User: A tryptophan near the C-terminus of this Pseudonocardiales peptide deformylase sits among the loops of the site I'm studying.

The target sequence is: MRPSTSSGSPPSDGGTPRRPARTARSAPRRTERDTRLANVAGSPRKIRVVGDPVLHARCRPVSSFDAELGALIDDMFASMAIAEGVGLAAPQVGVDLAAFVYDCIDAAGERHIGHLINPTIETSGEPEEHDEGCLSVPGPYHELARAPLATVRGVDRTGAPIEVTGTGFFARCLQHETDHLRGVLYIDHLPRNRRRRVLREMEPFDWNAPTQ

The starting 64-residue minibinder is: MSKKELYKILIIFQRIIRIILRILEEFVPDDENSKEYKKLKNILQKLYFKIVQLTIEVVNEESE

The predicted pose of the binder on its target:
Amino acid sequence: MRPSTSSGSPPSDGGTPRRPARTARSAPRRTERDTRLANVAGSPRKIRVVGDPVLHARCRPVSSFDAELGALIDDMFASMAIAEGVGLAAPQVGVDLAAFVYDCIDAAGERHIGHLINPTIETSGEPEEHDEGCLSVPGPYHELARAPLATVRGVDRTGAPIEVTGTGFFARCLQHETDHLRGVLYIDHLPRNRRRRVLREMEPFDWNAPTQ
Amino acid sequence: MSKKELYKILIIFQRIIRIILRILEEFVPDDENSKEYKKLKNILQKLYFKIVQLTIEVVNEESE
Repeated sequence: MRPSTSSGSPPSDGGTPRRPARTARSAPRRTERDTRLANVAGSPRKIRVVGDPVLHARCRPVSSFDAELGALIDDMFASMAIAEGVGLAAPQVGVDLAAFVYDCIDAAGERHIGHLINPTIETSGEPEEHDEGCLSVPGPYHELARAPLATVRGVDRTGAPIEVTGTGFFARCLQHETDHLRGVLYIDHLPRNRRRRVLREMEPFDWNAPTQ
Repeated sequence: MSKKELYKILIIFQRIIRIILRILEEFVPDDENSKEYKKLKNILQKLYFKIVQLTIEVVNEESE
């Protein structure tokens, strides 16, 4: 999932500051973004774009918790870091496995970094409309209603059970990344005419073509 | 130019485009954006993605 836009962040009810860190945090140290790029261990993989069949099919469950899975998770973190994303699913790097990574801030401003494998998701609360963007849908954002609370259960890269609960933008991220594992992009939730508009707005590039 | 130098240039371009996008979003609310501003934001976001893909390519070539 792409980061929130400054205008598409929480509803501008006049009381929500865009940058709580506009003062002390921006001056004395490396930014969180710089740290992400400098400390990523994996070898980044190209990000697949809508139209690639891997994005439109249900992923296989992970059955082998081995070094290859570990390398995939590390590579997904590397790709997400370069793209400055807050979430990335395995199909977005061309792998049809039920795994995703995240580096996302919740409703309280707390940063969550991790991965989930073979997830199930439960959501609650009245759906809230906010702008949503996808690394696999380059260019346009669109408003989409998502639940403000999500709980994902699955396993980590060792096969140990984990449970993650997200609020606000992190709840949106968890729903967005879980959808990818079902072959669902955020635009697939839109009315057909809006989905077509988003797809037209990402042209004229062949996003899956090799770069020079 | 070395691939390490190219990587640094690409990262700088990603950050510059991100800054321009934040400035555009700050000055023009989405619900009142002109057609021209929406097109410009869309072009910049597509360019950003293309630069990301080039950065990934360069990193992978260095690791070979």

How do they meet?

Model: The binder's second helix lies along those loops and the target's helical I82 and A83, while its first helix reaches the target's E84. All structures and outcomes here are computed predictions, with no experimental check. Each step makes replacements in the parent, the best binder so far, and the contact partners I name belong to the target.

User: The first step is Q14->E + E26->P + L54->M. In helix 1, Q14 hydrogen-bonds to the target's I82 backbone, while E26 and L54 have no lasting contact. True or false: the variant is predicted to outperform the parent.

Model: False, it is predicted to do far worse, and no reliable placement emerges. Proline may disrupt helix 1, and E14 may repel the target's E84, but their effects can't be separated.

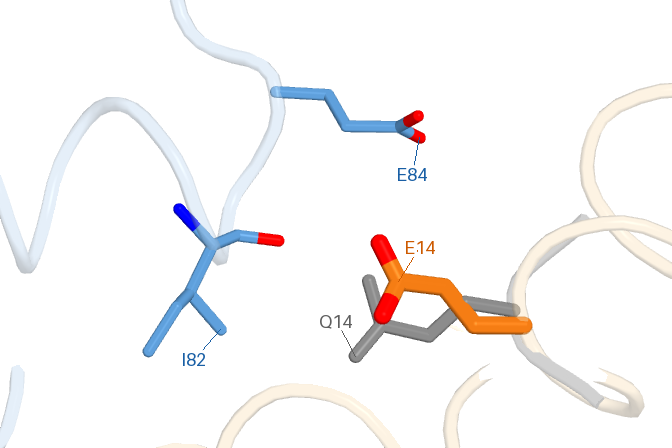
Q14->E overlaid on the parent's pose near I82 and E84, with the old side chain gray, the new one orange and target residues blue. Dashes in these pictures mark polar contacts in a single prediction; the text follows the consensus of the predictions, so the two can differ.

User: Next is R15->E + D30->N + E57->D. R15 pairs with the target's D34, loop residue D30 sits near the like-charged D131, and E57 in helix 2 pairs with K46. Will the modelled binder engage more strongly?

Model: No, far less strongly. The binder shifts, E15 only grazes R29 and R33, and N30 makes no stable contact. D57 still reaches K46. Losing the D34 salt bridge could contribute, as could the shorter acid at 57.

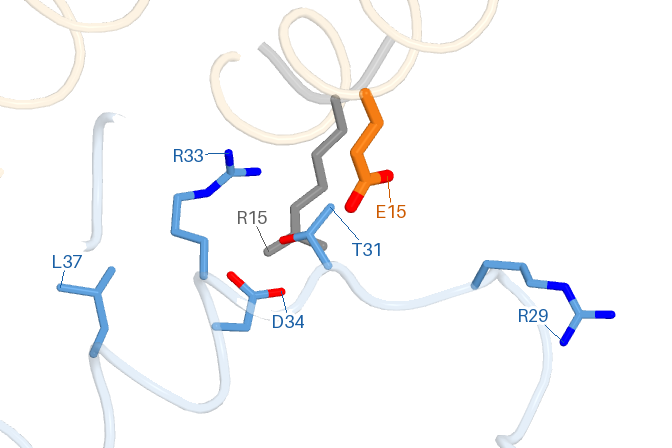
R15->E beside the target's R29, R33 and D34.

User: Quick question: I11 in helix 1 has no regular partner, so does I11->Q improve predicted binding?

Model: Yes, it goes up, and this variant becomes the parent. Q11 has no partner either, although the binder's R18 now rests against E84. The contacts don't really explain the gain.

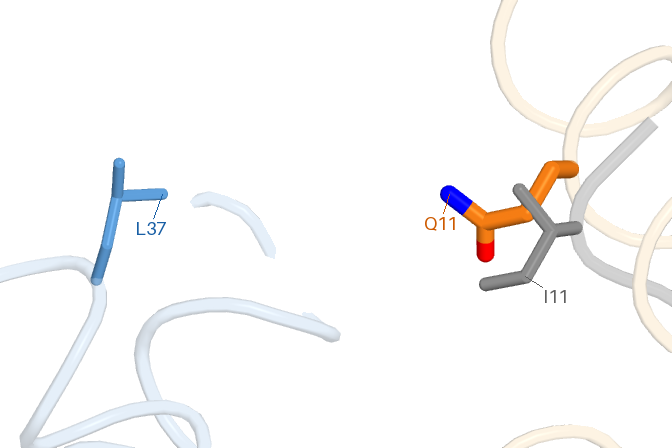
I11->Q near the target's L37.

User: In helix 2, Q45 lies against the target's G139 and Y141, and E57 pairs with K46. K4 in helix 1 is free. What happens to predicted affinity with K4->D + Q45->E + E57->D?

Model: It falls sharply, leaving no trustworthy pose. E57->D has now appeared in two poor variants, which makes it a suspect without isolating it.

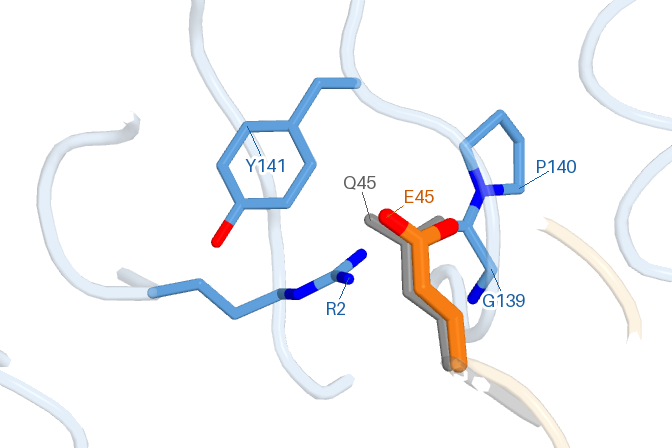
Q45->E overlaid on the parent's pose near the target's R2, G139 and Y141.

User: Q53 in helix 2 touches the target's I47 and hydrogen-bonds to its backbone. Which direction does predicted binding move with Q53->F?

Model: Steeply downward, and the binder finds no convincing position. Phenylalanine is bulkier and its ring cannot make that hydrogen bond, so this spot probably needs a fitted polar group.

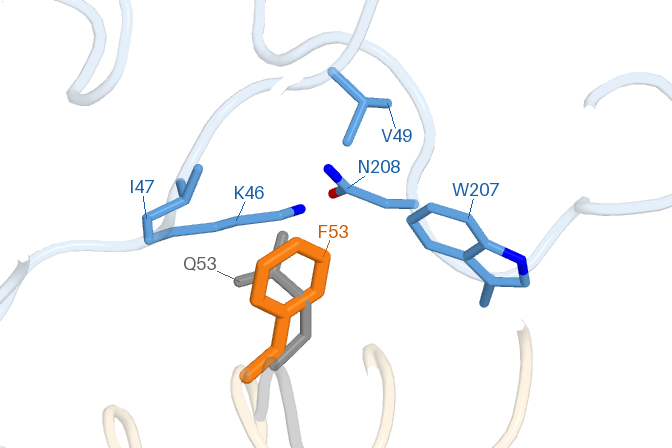
Q53->F near the target's K46, I47 and W207.

User: In helix 2, I56 nestles against the target's P44, R45, K46 and I82, and N60 hydrogen-bonds to the P44 backbone. E26 remains free. Following E26->L + I56->F + N60->I, how does the binder compare with the parent?

Model: It is predicted to bind far worse. L26 stays free, F56 spreads toward I47, S79 and W207, and I60 touches K46 without the old hydrogen bond. The binder moves, and its N42 loses a bond to the E201 backbone. The larger ring may be levering the helix out of place, though the missing amide at 60 could matter too.

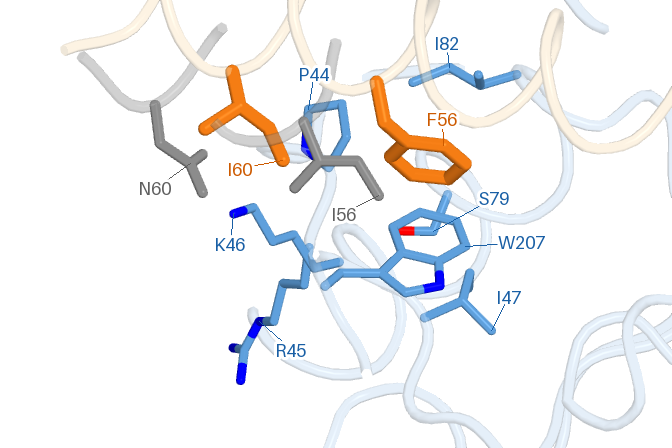
I56->F and N60->I among the target's P44, K46, I47, I82 and W207.

User: E25 in helix 1 touches the target's T5. In helix 2, N42 hydrogen-bonds to the E201 backbone, and Y48 to E84 and the A83 backbone. True or false: E25->A + N42->K + Y48->W is predicted to beat the parent.

Model: False, it is predicted to fall far behind. The pose changes, A25 loses contact, and W48 leans on E84 without tyrosine's hydrogen bonds. K42 forms a salt bridge with E201, which apparently cannot offset the other changes.

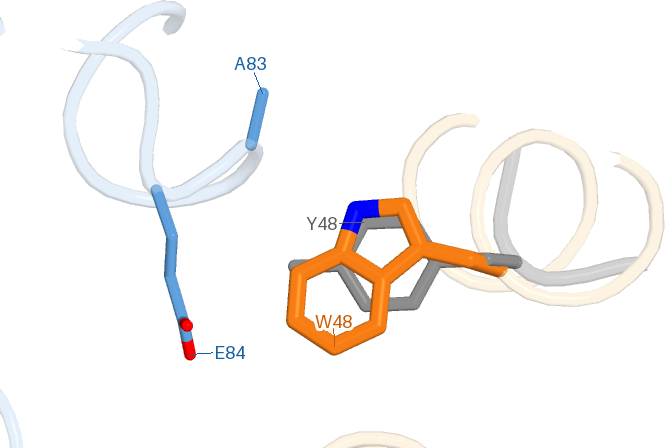
Y48->W beside the target's A83 and E84.

User: Now K8->E + Q14->K + N42->I. K8 in helix 1 has no partner, while Q14 and N42 bond to the target's backbone at I82 and E201 respectively. Will the modelled binder engage more strongly?

Model: Yes, more strongly, and all three replacements carry forward into the new parent. K14 keeps the I82 bond and adds a salt bridge to E84, while the binder's Y48 gives up its bond to that acid. I42 settles against G139, P140 and E201, and E8 stays free. Lysine plausibly suits the acid, and isoleucine the nonpolar glycine-proline stretch, but none earns the credit alone.

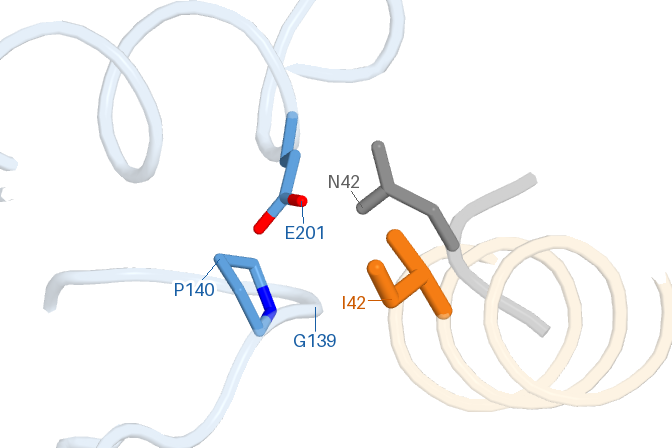
N42->I against the target's G139, P140 and E201.

User: L54 in helix 2 makes no lasting target contact. Does L54->Y make the binder bind better in the prediction?

Model: No, it stays about the same, so the parent is kept. Y54 also finds no partner, suggesting that this position lies outside the interface.

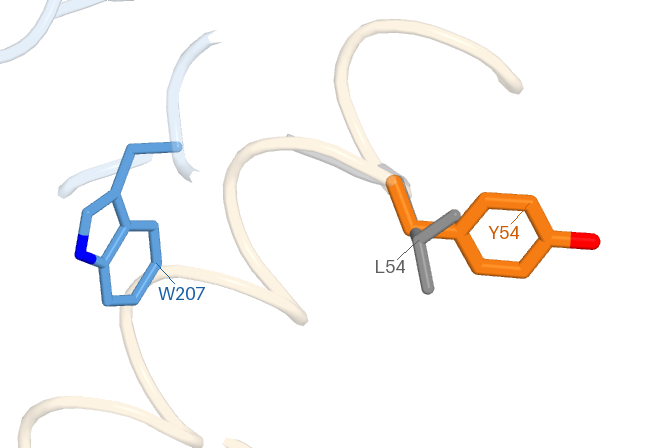
L54->Y near the target's W207.

User: Y48 now hydrogen-bonds only to the target's A83 backbone. What happens to predicted affinity with Y48->K?

Model: It holds steady, and Y48 stays. K48 forms a salt bridge with E84, but the binder's K14 loses its own. The lysines seem to trade one partner for no net gain.

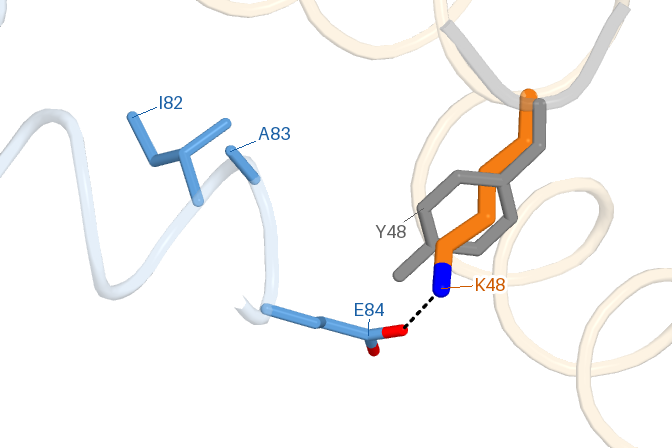
Y48->K near the target's I82, A83 and E84.

User: Q45 still lies against the target's G139 and Y141, while K4 and S63, near opposite ends of the binder, are free. Which way does predicted binding move with K4->D + Q45->E + S63->K?

Model: Nowhere; it stays flat, and the parent stands. In a shifted pose, E45 pairs with R2 and still touches G139, K63 hydrogen-bonds to S43, and D4 comes near the like-charged D34. Gains and costs may cancel. Tolerance of D4 and E45 here adds suspicion to E57->D in the earlier combination, although the parent differs too.

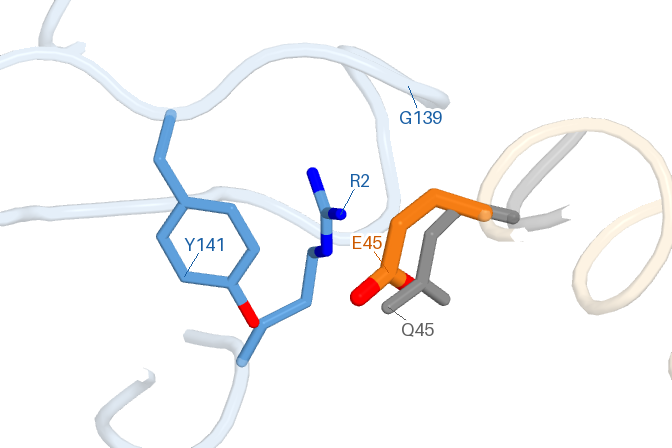
Q45->E near the target's R2, G139 and Y141.

User: N60 hydrogen-bonds to the target's P44 backbone. Following N60->D, how does the binder compare with the parent?

Model: It is predicted to bind worse. D60 holds no stable contact, and the binder's Y48 swaps its A83 bond for one to E84. Proline's backbone can only accept a hydrogen bond, so it likely needs asparagine's amide donor, which aspartate lacks despite its similar size.

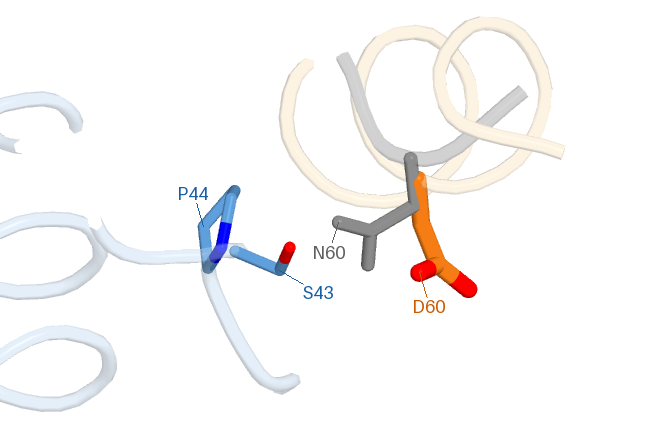
N60->D beside the target's S43 and P44.

User: R18 in helix 1 forms a salt bridge with the target's E84. True or false: R18->K is predicted to outperform the parent.

Model: False, the two are predicted to tie, so R18 remains. The pose shifts, but K18 keeps the salt bridge. Either positive side chain appears to serve.

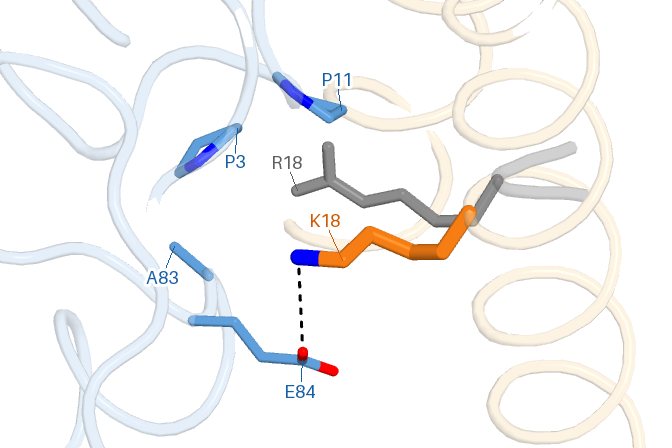
R18->K near the target's A83 and E84.

User: S63, at the end of helix 2, has no regular partner. Will S63->K alone let the modelled binder engage more strongly?

Model: No, about as strongly, and it isn't carried forward. K63 hydrogen-bonds to the G42 backbone, but a flexible side chain at the exposed rim probably gains little from such a bond.

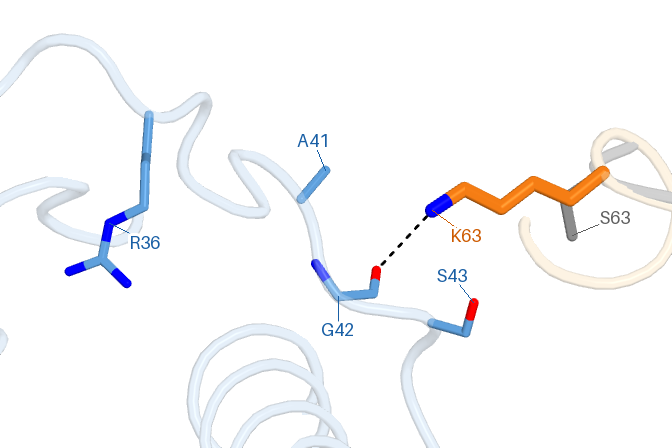
S63->K near the target's A41, G42 and S43.

User: K3, at the start of helix 1, has no lasting contact. Does K3->Y improve predicted binding?

Model: No, it stays about the same, and the parent is unchanged. Y3 is also away from the target, so its ring presumably has nothing to add.

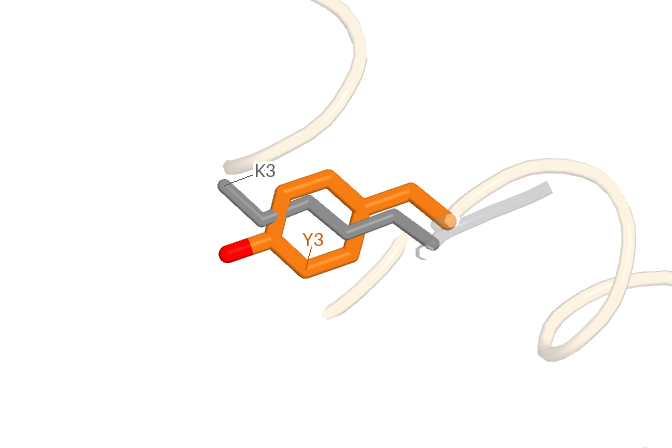
K3->Y, with no target residue close enough to draw.

User: Q53 still touches the target's I47 and bonds to its backbone. What happens to predicted affinity with Q53->E?

Model: It falls sharply. E53 loses its hold on I47, and the binder's I42 comes away from G139 and P140. Glutamate has nearly glutamine's shape, so bulk can't be the common problem here. Like phenylalanine, it lacks a side-chain hydrogen-bond donor, which is probably what I47 requires.

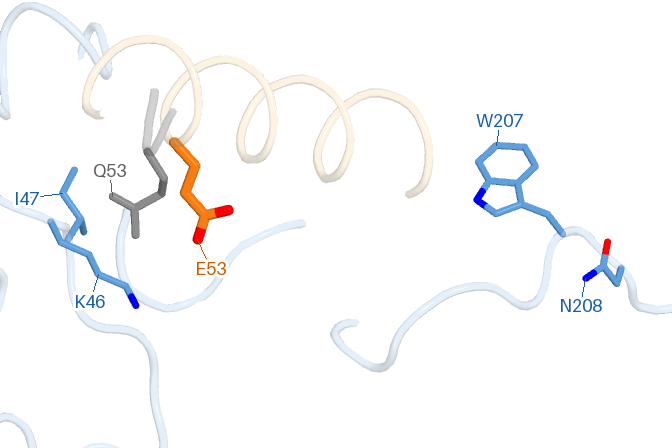
Q53->E near the target's K46, I47 and W207.

User: I56 sits among the target's P44, R45, K46 and I82. Which direction does predicted binding move with I56->W?

Model: Far downward, with no dependable pose. The space between that loop and I82 seems too tight for a large ring, which also fits the poor variant containing F56.

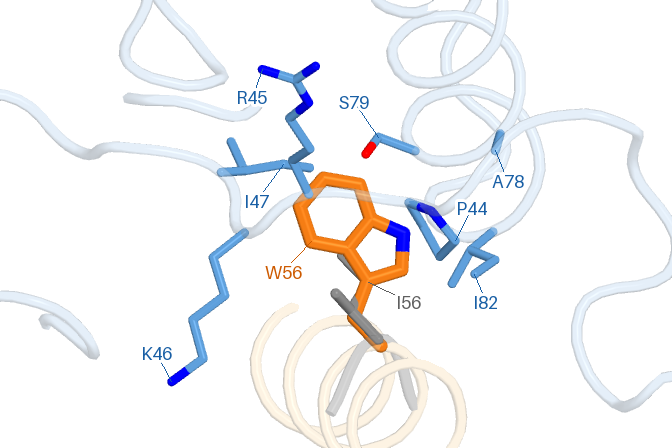
I56->W overlaid on the parent's pose among the target's P44, R45, K46 and I82.

User: Which design comes out best overall?

Model: The current parent, carrying K8->E + I11->Q + Q14->K + N42->I. It is predicted to bind far better than the starting design, with a confidently modelled interface.

Its sequence is: MSKKELYEILQIFKRIIRIILRILEEFVPDDENSKEYKKLKIILQKLYFKIVQLTIEVVNEESE

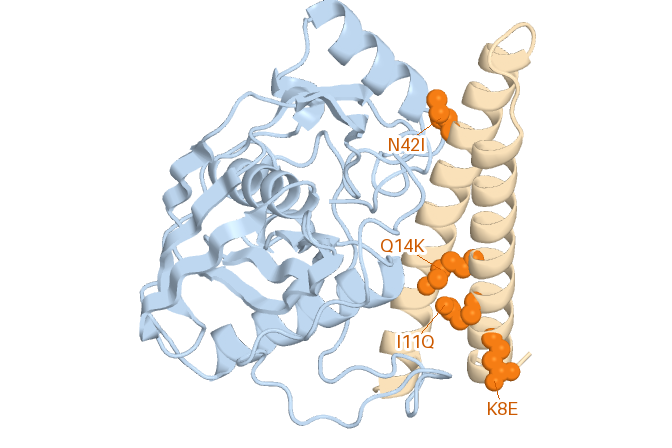
The whole final complex, with the target pale blue, the binder pale orange and side chains changed from the start as orange spheres.

User: So what does this target want from a binder?

Model: The predictions favor a helix fitted closely to the target's P44 to I47 loop and I82. The clearest preferences are binder amides that can donate to its backbone, Q53 to I47 and N60 to P44, with a compact hydrophobic I56 between them.

Around that core, the binder's F49 meets I47, V49, P138 and W207, and V52 and T55 cover I82. Its K46 bonds to the E201 and E203 backbones, and E57 pairs with the target's K46. Of these, only 57 is varied, and never alone.

The best design also offers E84 positive charge from positions 14 and 18, and sets a hydrophobic I42 against G139 and P140, though K14 and I42 are supported only as part of a group. Positions 3, 54 and 63 tolerate the changes tried, and another lysine at 48 adds nothing.

The predictions argue against acids at 53 or 60, aromatic rings at 53 or 56 and, less certainly, shortening E57.